Q: The target is a DUF695 domain-containing protein from Stutzerimonas: MENWDFYQANINDRVASIYLDLSFAVTAPDSHLPKLAWYWIKMDHPRSDGLSSDEELDRLNEHEDELISHLSNTRTKYVGRITTQGRREFYFYISEESSVQDVLRALIGENPRYLYQIGEKADPSWHHYFDVLYPGPNGLSQIKSRNA

The starting minibinder is: QSREQVLQEAKQKYLNLLAEYGEENGLSRDEVDFIFDKLEEILEKMSKEELEEFMKKSGEEAVEVVKESL

A: All structures and changes in binding discussed here are computed predictions, unconfirmed by measurement.

Q: What happens with Arg29Pro, Asp33Asn and Glu40Arg in the binder's second helix?

A: Arg29 lies against target Trp40 and Arg87 and hydrogen-bonds to Gln117, while Asp33 and Glu40 form salt bridges with target Arg87 and Lys42, respectively. Predicted affinity falls, so the starting design remains the baseline. The mutant cannot be placed reliably. Losing both acids and putting proline in a helix could each contribute.

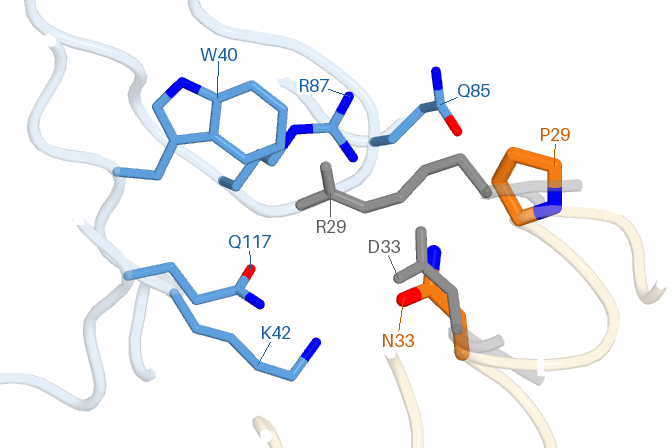
Binder replacements Arg29Pro and Asp33Asn, with old side chains gray, new ones orange, and target Trp40, Lys42, Arg87 and Gln117 blue. Each close-up shows one of several predicted models, with close polar atoms joined by dashes; the text follows the consensus of the predictions, so the two can differ.

Q: What about Leu15Thr in the first helix?

A: Leu15 rests against target Leu115 and Gln117. The replacement is predicted to be strongly deleterious and is dropped. No dependable binding arrangement emerges, but the smaller, more polar threonine may cover this patch poorly with the rest of the binder unchanged.

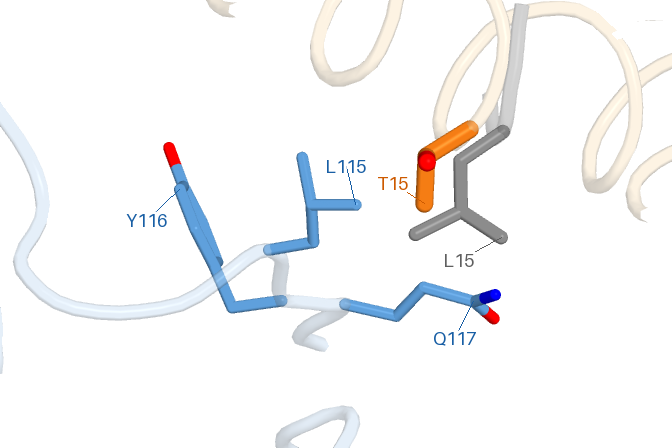
Binder Leu15Thr beside target Leu115, Tyr116 and Gln117.

Q: And Arg29Ile alone?

A: Besides touching target Trp40 and bonding to Gln117, Arg29 holds its positive charge close to that of target Arg87. Predicted affinity rises sharply, and this mutant becomes the baseline. Ile29 keeps contact with target Trp40 and Arg87. In the first helix, Leu15 now reaches target Trp40, Asn16 hydrogen-bonds to target Gln117, and Ala19 rests against that same glutamine. Isoleucine probably relieves the repulsion while offering a compact hydrophobic shape that suits the tryptophan ring.

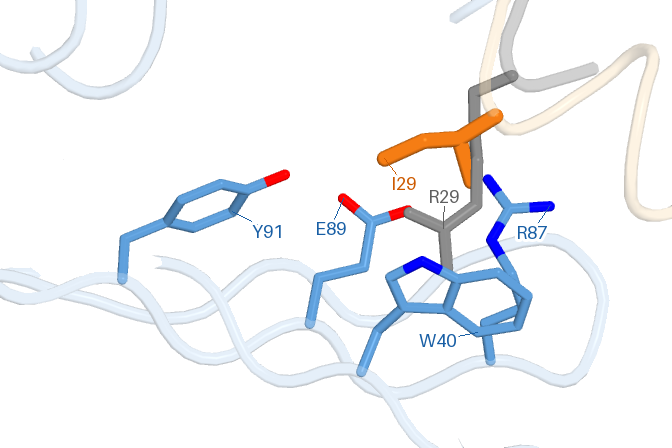
Binder Arg29Ile near target Trp40, Arg87, Glu89 and Tyr91, with the old binder overlaid on the new pose.

Q: How does Leu15Thr fare with Ile29 present?

A: Here Leu15 touches target Trp40, Leu115, Tyr116 and Gln117. Predicted affinity falls far below the baseline. The mutant's position is uncertain, though a shorter side chain plausibly gives up packing that nothing else in this design makes good.

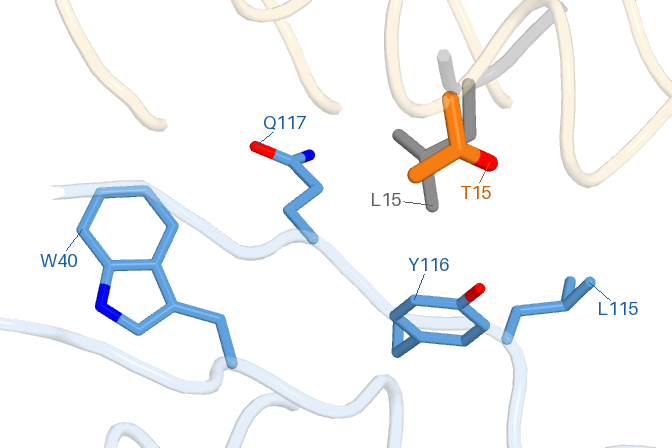
Binder Leu15Thr among target Trp40, Leu115, Tyr116 and Gln117.

Q: What do Glu9Ala, Asp33Asn and Val65Ile do together?

A: Glu9 in the first helix and Val65 in the fourth have no lasting contact with the target, whereas Asp33 forms salt bridges with target Lys42 and Arg87. The set is predicted to be strongly deleterious and is not kept.

Asn33 only grazes target Arg87, and the other two positions stay unengaged. Binder Glu40 gains a salt bridge to target Lys42 and the Leu15 backbone bonds to target Gln117, but Asn16 and Ala19 lose their hold on that glutamine. Removing the charge at position 33 is a likely cause, although that replacement is not isolated.

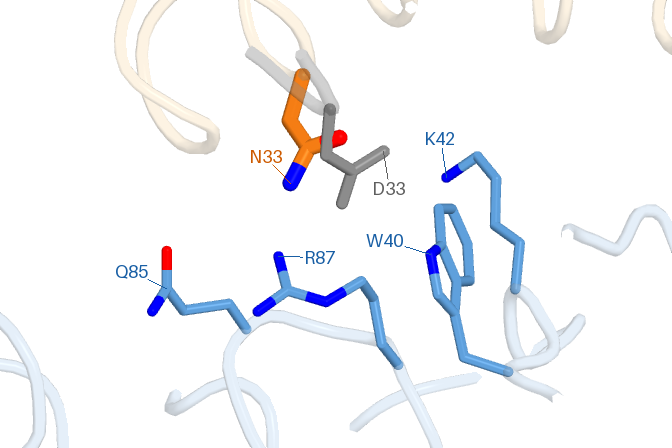
Binder Asp33Asn with target Trp40, Lys42, Gln85 and Arg87.

Q: Suppose Leu15Thr comes with Ile42Met and Val65Ile?

A: Of these, only Leu15 consistently meets the target, at Trp40 and Leu115 through Gln117. Ile42 sits in the binder's second helix. Predicted affinity falls steeply, leaving the baseline unchanged. There is no trustworthy model of the complex, but replacements outside the interface apparently cannot make up for the missing leucine.

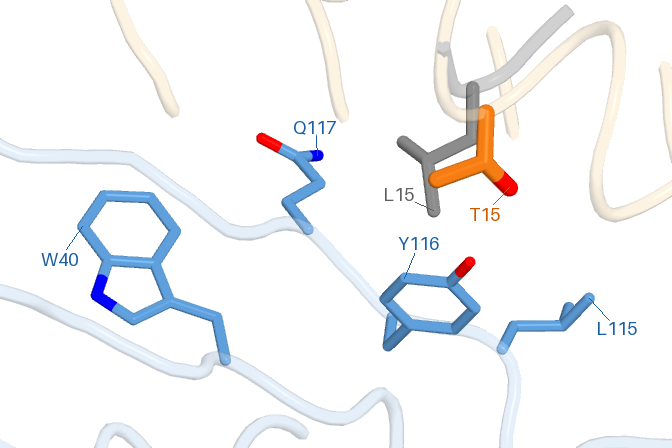
The binder's Leu15Thr replacement, with target Trp40 and Leu115 through Gln117.

Q: What does Ile29Asn do?

A: Ile29 lies against target Trp40 and Arg87. With asparagine there, predicted affinity falls a long way, so isoleucine stays. Asn29 makes no persistent contact, binder Asp30 loses its links to target Gln85 and Arg87, and Ala19 parts from target Gln117. Since asparagine is also uncharged, isoleucine's advantage over arginine seems to involve hydrophobic packing as well as charge removal.

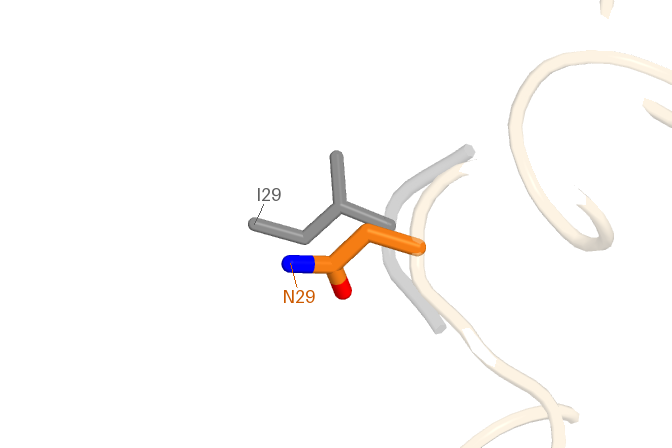
Binder Ile29Asn, with the old binder overlaid on the new pose and no target residue near enough to draw.

Q: How about Asn16Ser, Ile29Trp and Asp33Glu?

A: Asn16 hydrogen-bonds to target Gln117, Ile29 touches target Trp40 and Arg87, and Asp33 pairs with target Lys42 and Arg87. This mutant is predicted to be highly deleterious and is set aside. Its contacts cannot be read with confidence. Tryptophan may be too bulky, and the shorter serine and longer glutamate may misplace their polar groups.

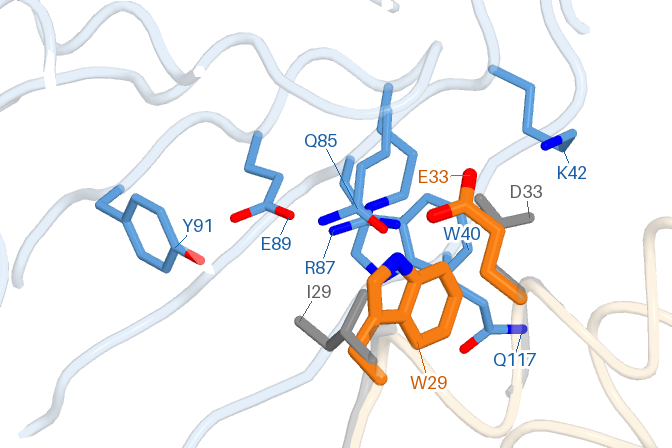
Binder Ile29Trp and Asp33Glu overlaid on the earlier pose, near target Trp40, Lys42, Arg87 and Tyr91.

Q: And Gln12Leu, Ile29Met and Asp33Tyr?

A: Gln12, in the first helix, touches target Leu115 and Tyr116 and hydrogen-bonds to the latter's backbone. Ile29 meets target Trp40 and Arg87, and Asp33 bridges to target Lys42 and Arg87. Predicted affinity falls sharply, and the baseline holds.

Leu12 keeps the packing without the hydrogen bond, Met29 touches only target Arg87, and Tyr33 leans on both basic residues without pairing with their charges. Binder Asn16 picks up a bond to the target Tyr116 backbone, but Lys11 and Leu15 lose packing. Trading directional polar contacts for bulk may be costly here, though no single replacement can be blamed.

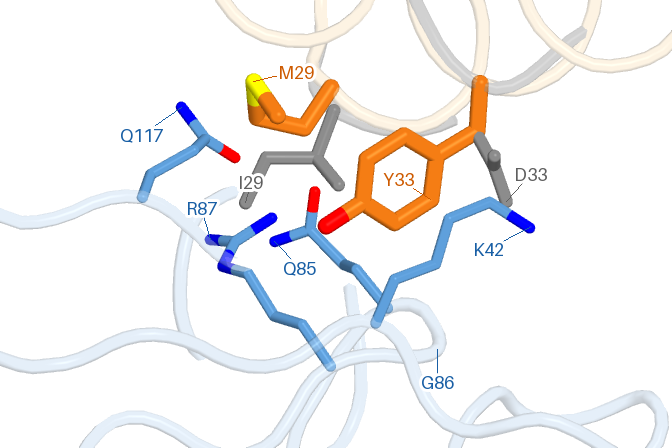
Binder Asp33Tyr and Ile29Met near target Lys42, Gln85, Arg87 and Gln117, with the old binder overlaid on the new pose.

Q: What comes of Asn16Leu by itself?

A: Asn16 makes a hydrogen bond to target Gln117. Leucine is predicted to be strongly deleterious and is not adopted. It still touches the glutamine, but its side chain cannot hydrogen-bond. Binder Leu15 also loses target Trp40, and Ala19 loses target Gln117, suggesting that the bond helps seat the first helix in this baseline.

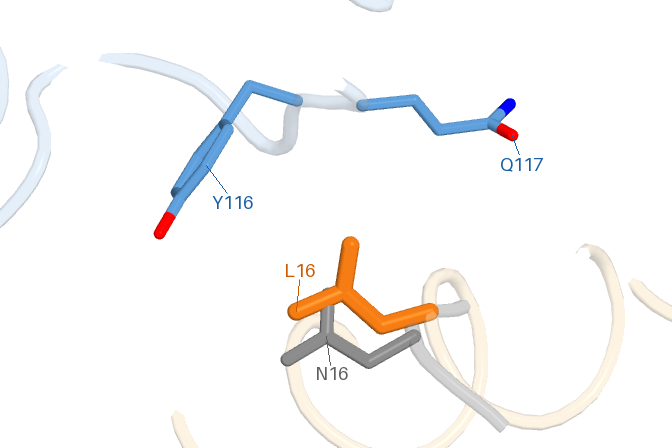
Binder Asn16Leu next to target Tyr116 and Gln117.

Q: What about Leu15Thr, Ala19Asn and Asp33Asn?

A: Leu15 touches target Trp40 and Leu115 through Gln117, Ala19 touches target Gln117, and Asp33 pairs with target Lys42 and Arg87. Predicted affinity rises, and all three replacements enter the baseline.

The binder shifts on the target. Thr15 contacts target Trp40, Leu115 and Gln117, hydrogen-bonds to the Tyr116 backbone, and bonds through its own backbone to Gln117. Asn19 touches target Gln117 and bonds to the Ile118 backbone, while Asn33 bonds to target Trp40 and rests against Arg87. Ile29 leaves those two for target Trp38, Phe36 reaches target Trp40, and Asp37 pairs with target Arg87. Asn16 gives up its bond to target Gln117.

Leu15Thr and Asp33Asn both appear in earlier, poorer mutants, so their value probably depends on this new seating, where small polar side chains find partners. Ala19Asn is the one new ingredient, but no mutant separates its effect from the combination.

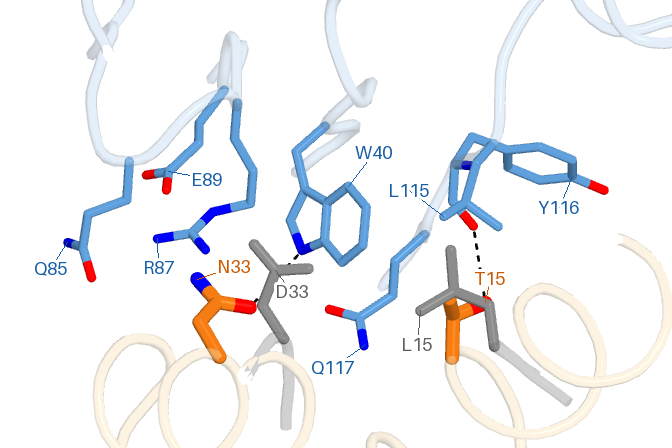
Binder Leu15Thr and Asp33Asn with target Trp40, Arg87, Leu115, Tyr116 and Gln117.

Q: What follows from Glu23Asn, Ile29Val and Glu40Thr?

A: Glu23, in the first helix, has no regular target partner. Ile29 now touches target Trp38, and Glu40 forms a salt bridge with target Lys42. Predicted affinity falls far below the new baseline, with no reliable placement. A smaller hydrophobic side chain and a missing salt bridge are both plausible costs.

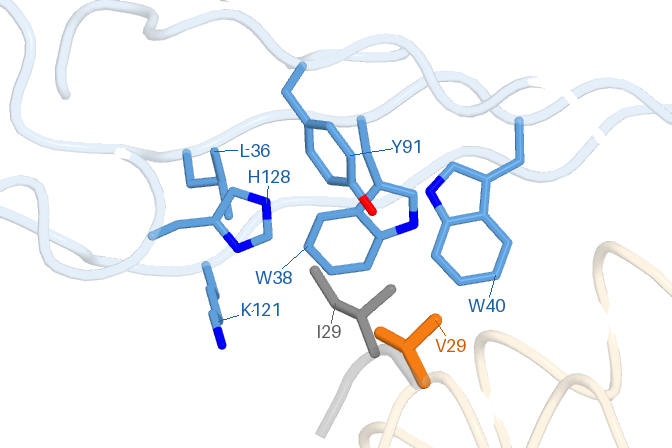
Binder Ile29Val near target Leu36, Trp38, Trp40 and Tyr91.

Q: And Glu23His alone?

A: Glu23 makes no sustained contact with the target. Histidine is predicted to be strongly deleterious, so glutamate stays. The bound arrangement is uncertain, and the contacts do not explain the loss.

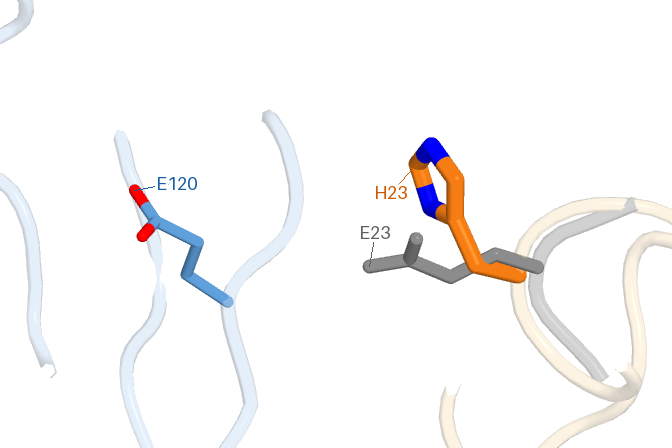
Binder Glu23His overlaid on the earlier pose, near target Glu120.

Q: How do Glu23Tyr, Asp37Glu and Glu40Asp fare?

A: Glu23 is unpaired with the target, while Asp37 and Glu40 bridge to target Arg87 and Lys42, respectively. Predicted affinity falls steeply, and none is retained. No convincing complex emerges. Both bridging positions keep their charge, so side-chain length may matter, but replacing Glu23 could account for the result too.

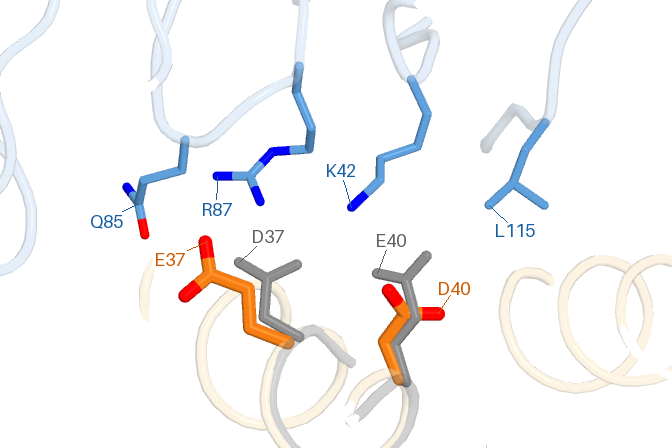
Binder Asp37Glu and Glu40Asp overlaid on the earlier pose, with target Lys42, Gln85, Arg87 and Leu115.

Q: What does Ile29Glu do?

A: Ile29 sits against target Trp38. The replacement is predicted to be highly deleterious and is discarded. Its contacts are unresolved, but pressing a carboxylate against this aromatic surface would probably cost both hydration and hydrophobic packing.

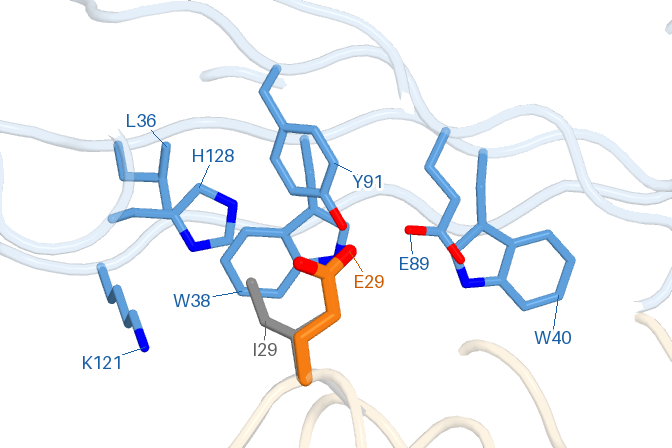
Binder Ile29Glu overlaid on the earlier pose, near target Trp38, Trp40, Glu89 and Tyr91.

Q: What about Gln12Phe, Thr15Ala and Asn33Phe?

A: Gln12 and Thr15 both hydrogen-bond to the target Tyr116 backbone, and Asn33 bonds to target Trp40. Predicted affinity falls sharply, so the baseline stands. The mutant has no well-defined position. None of the new side chains can form those bonds, which may explain the loss, and the phenylalanines may also crowd the interface.

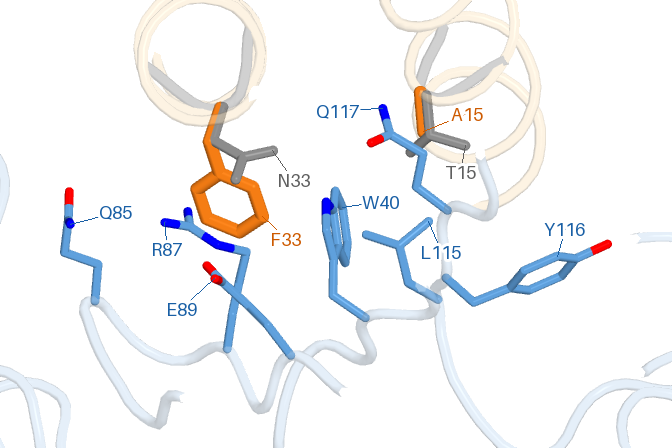
Binder Asn33Phe and Thr15Ala overlaid on the earlier pose, with target Trp40, Arg87, Tyr116 and Gln117.

Q: And Glu23Leu, Phe34Gln and Glu40Asp?

A: Glu23 has no consistent target partner, Phe34 in the second helix just brushes target Asn12, and Glu40 pairs with target Lys42. The combination is predicted to be strongly deleterious and is dropped. Without a dependable structure, the cause stays open. Aspartate might fall short of the lysine, but every mutant that replaces Glu23 fares badly.

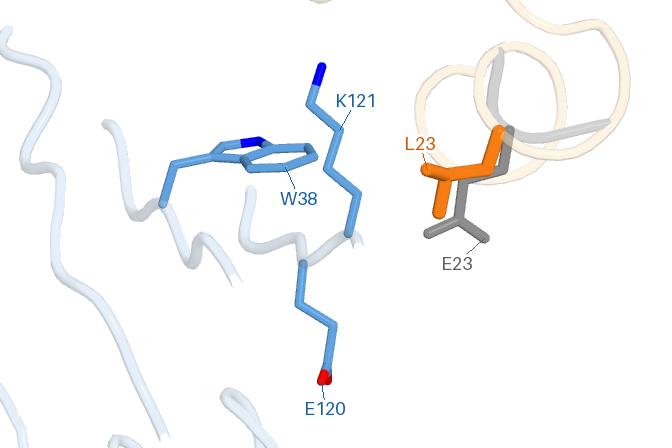
Binder Glu23Leu overlaid on the earlier pose, near target Trp38, Glu120 and Lys121.

Q: Which design comes out best overall?

A: The one carrying Leu15Thr, Ala19Asn, Arg29Ile and Asp33Asn. Its predicted affinity is far above the starting design's, and its interface is modelled with confidence. Its sequence is: QSREQVLQEAKQKYTNLLNEYGEENGLSIDEVNFIFDKLEEILEKMSKEELEEFMKKSGEEAVEVVKESL

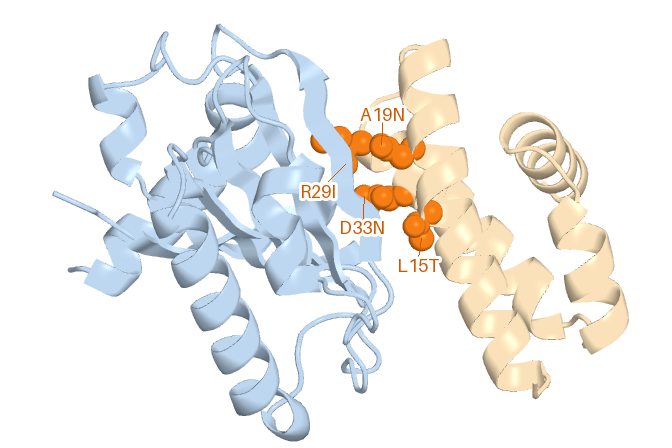
The whole final complex, with the target pale blue, the binder pale orange, and side chains that differ from the start as orange spheres.

Q: What does this target want from a binder?

A: The predictions favor a first helix that follows target Leu115 through Ile118, combining packing with hydrogen bonds to the target's backbone. Binder Gln12, Thr15 and Asn19 supply those bonds, while Lys11 covers target Leu115. Threonine at position 15 is favored only alongside Asn19 and Asn33. Without them, designs keeping Leu15, Asn16 and Asp33 do better.

On the second helix, they favor a compact hydrophobic isoleucine at position 29 against target Trp38, a hydrogen-bonding Asn33 and aromatic Phe36 at target Trp40, and acidic Asp37 and Glu40 facing target Arg87 and Lys42.

They disfavor charged or polar side chains at position 29 and, on evidence from combined replacements only, large aromatics at 12, 29 or 33 and changes to the two bridging acids. They also favor keeping binder Glu23, although no contact shows why.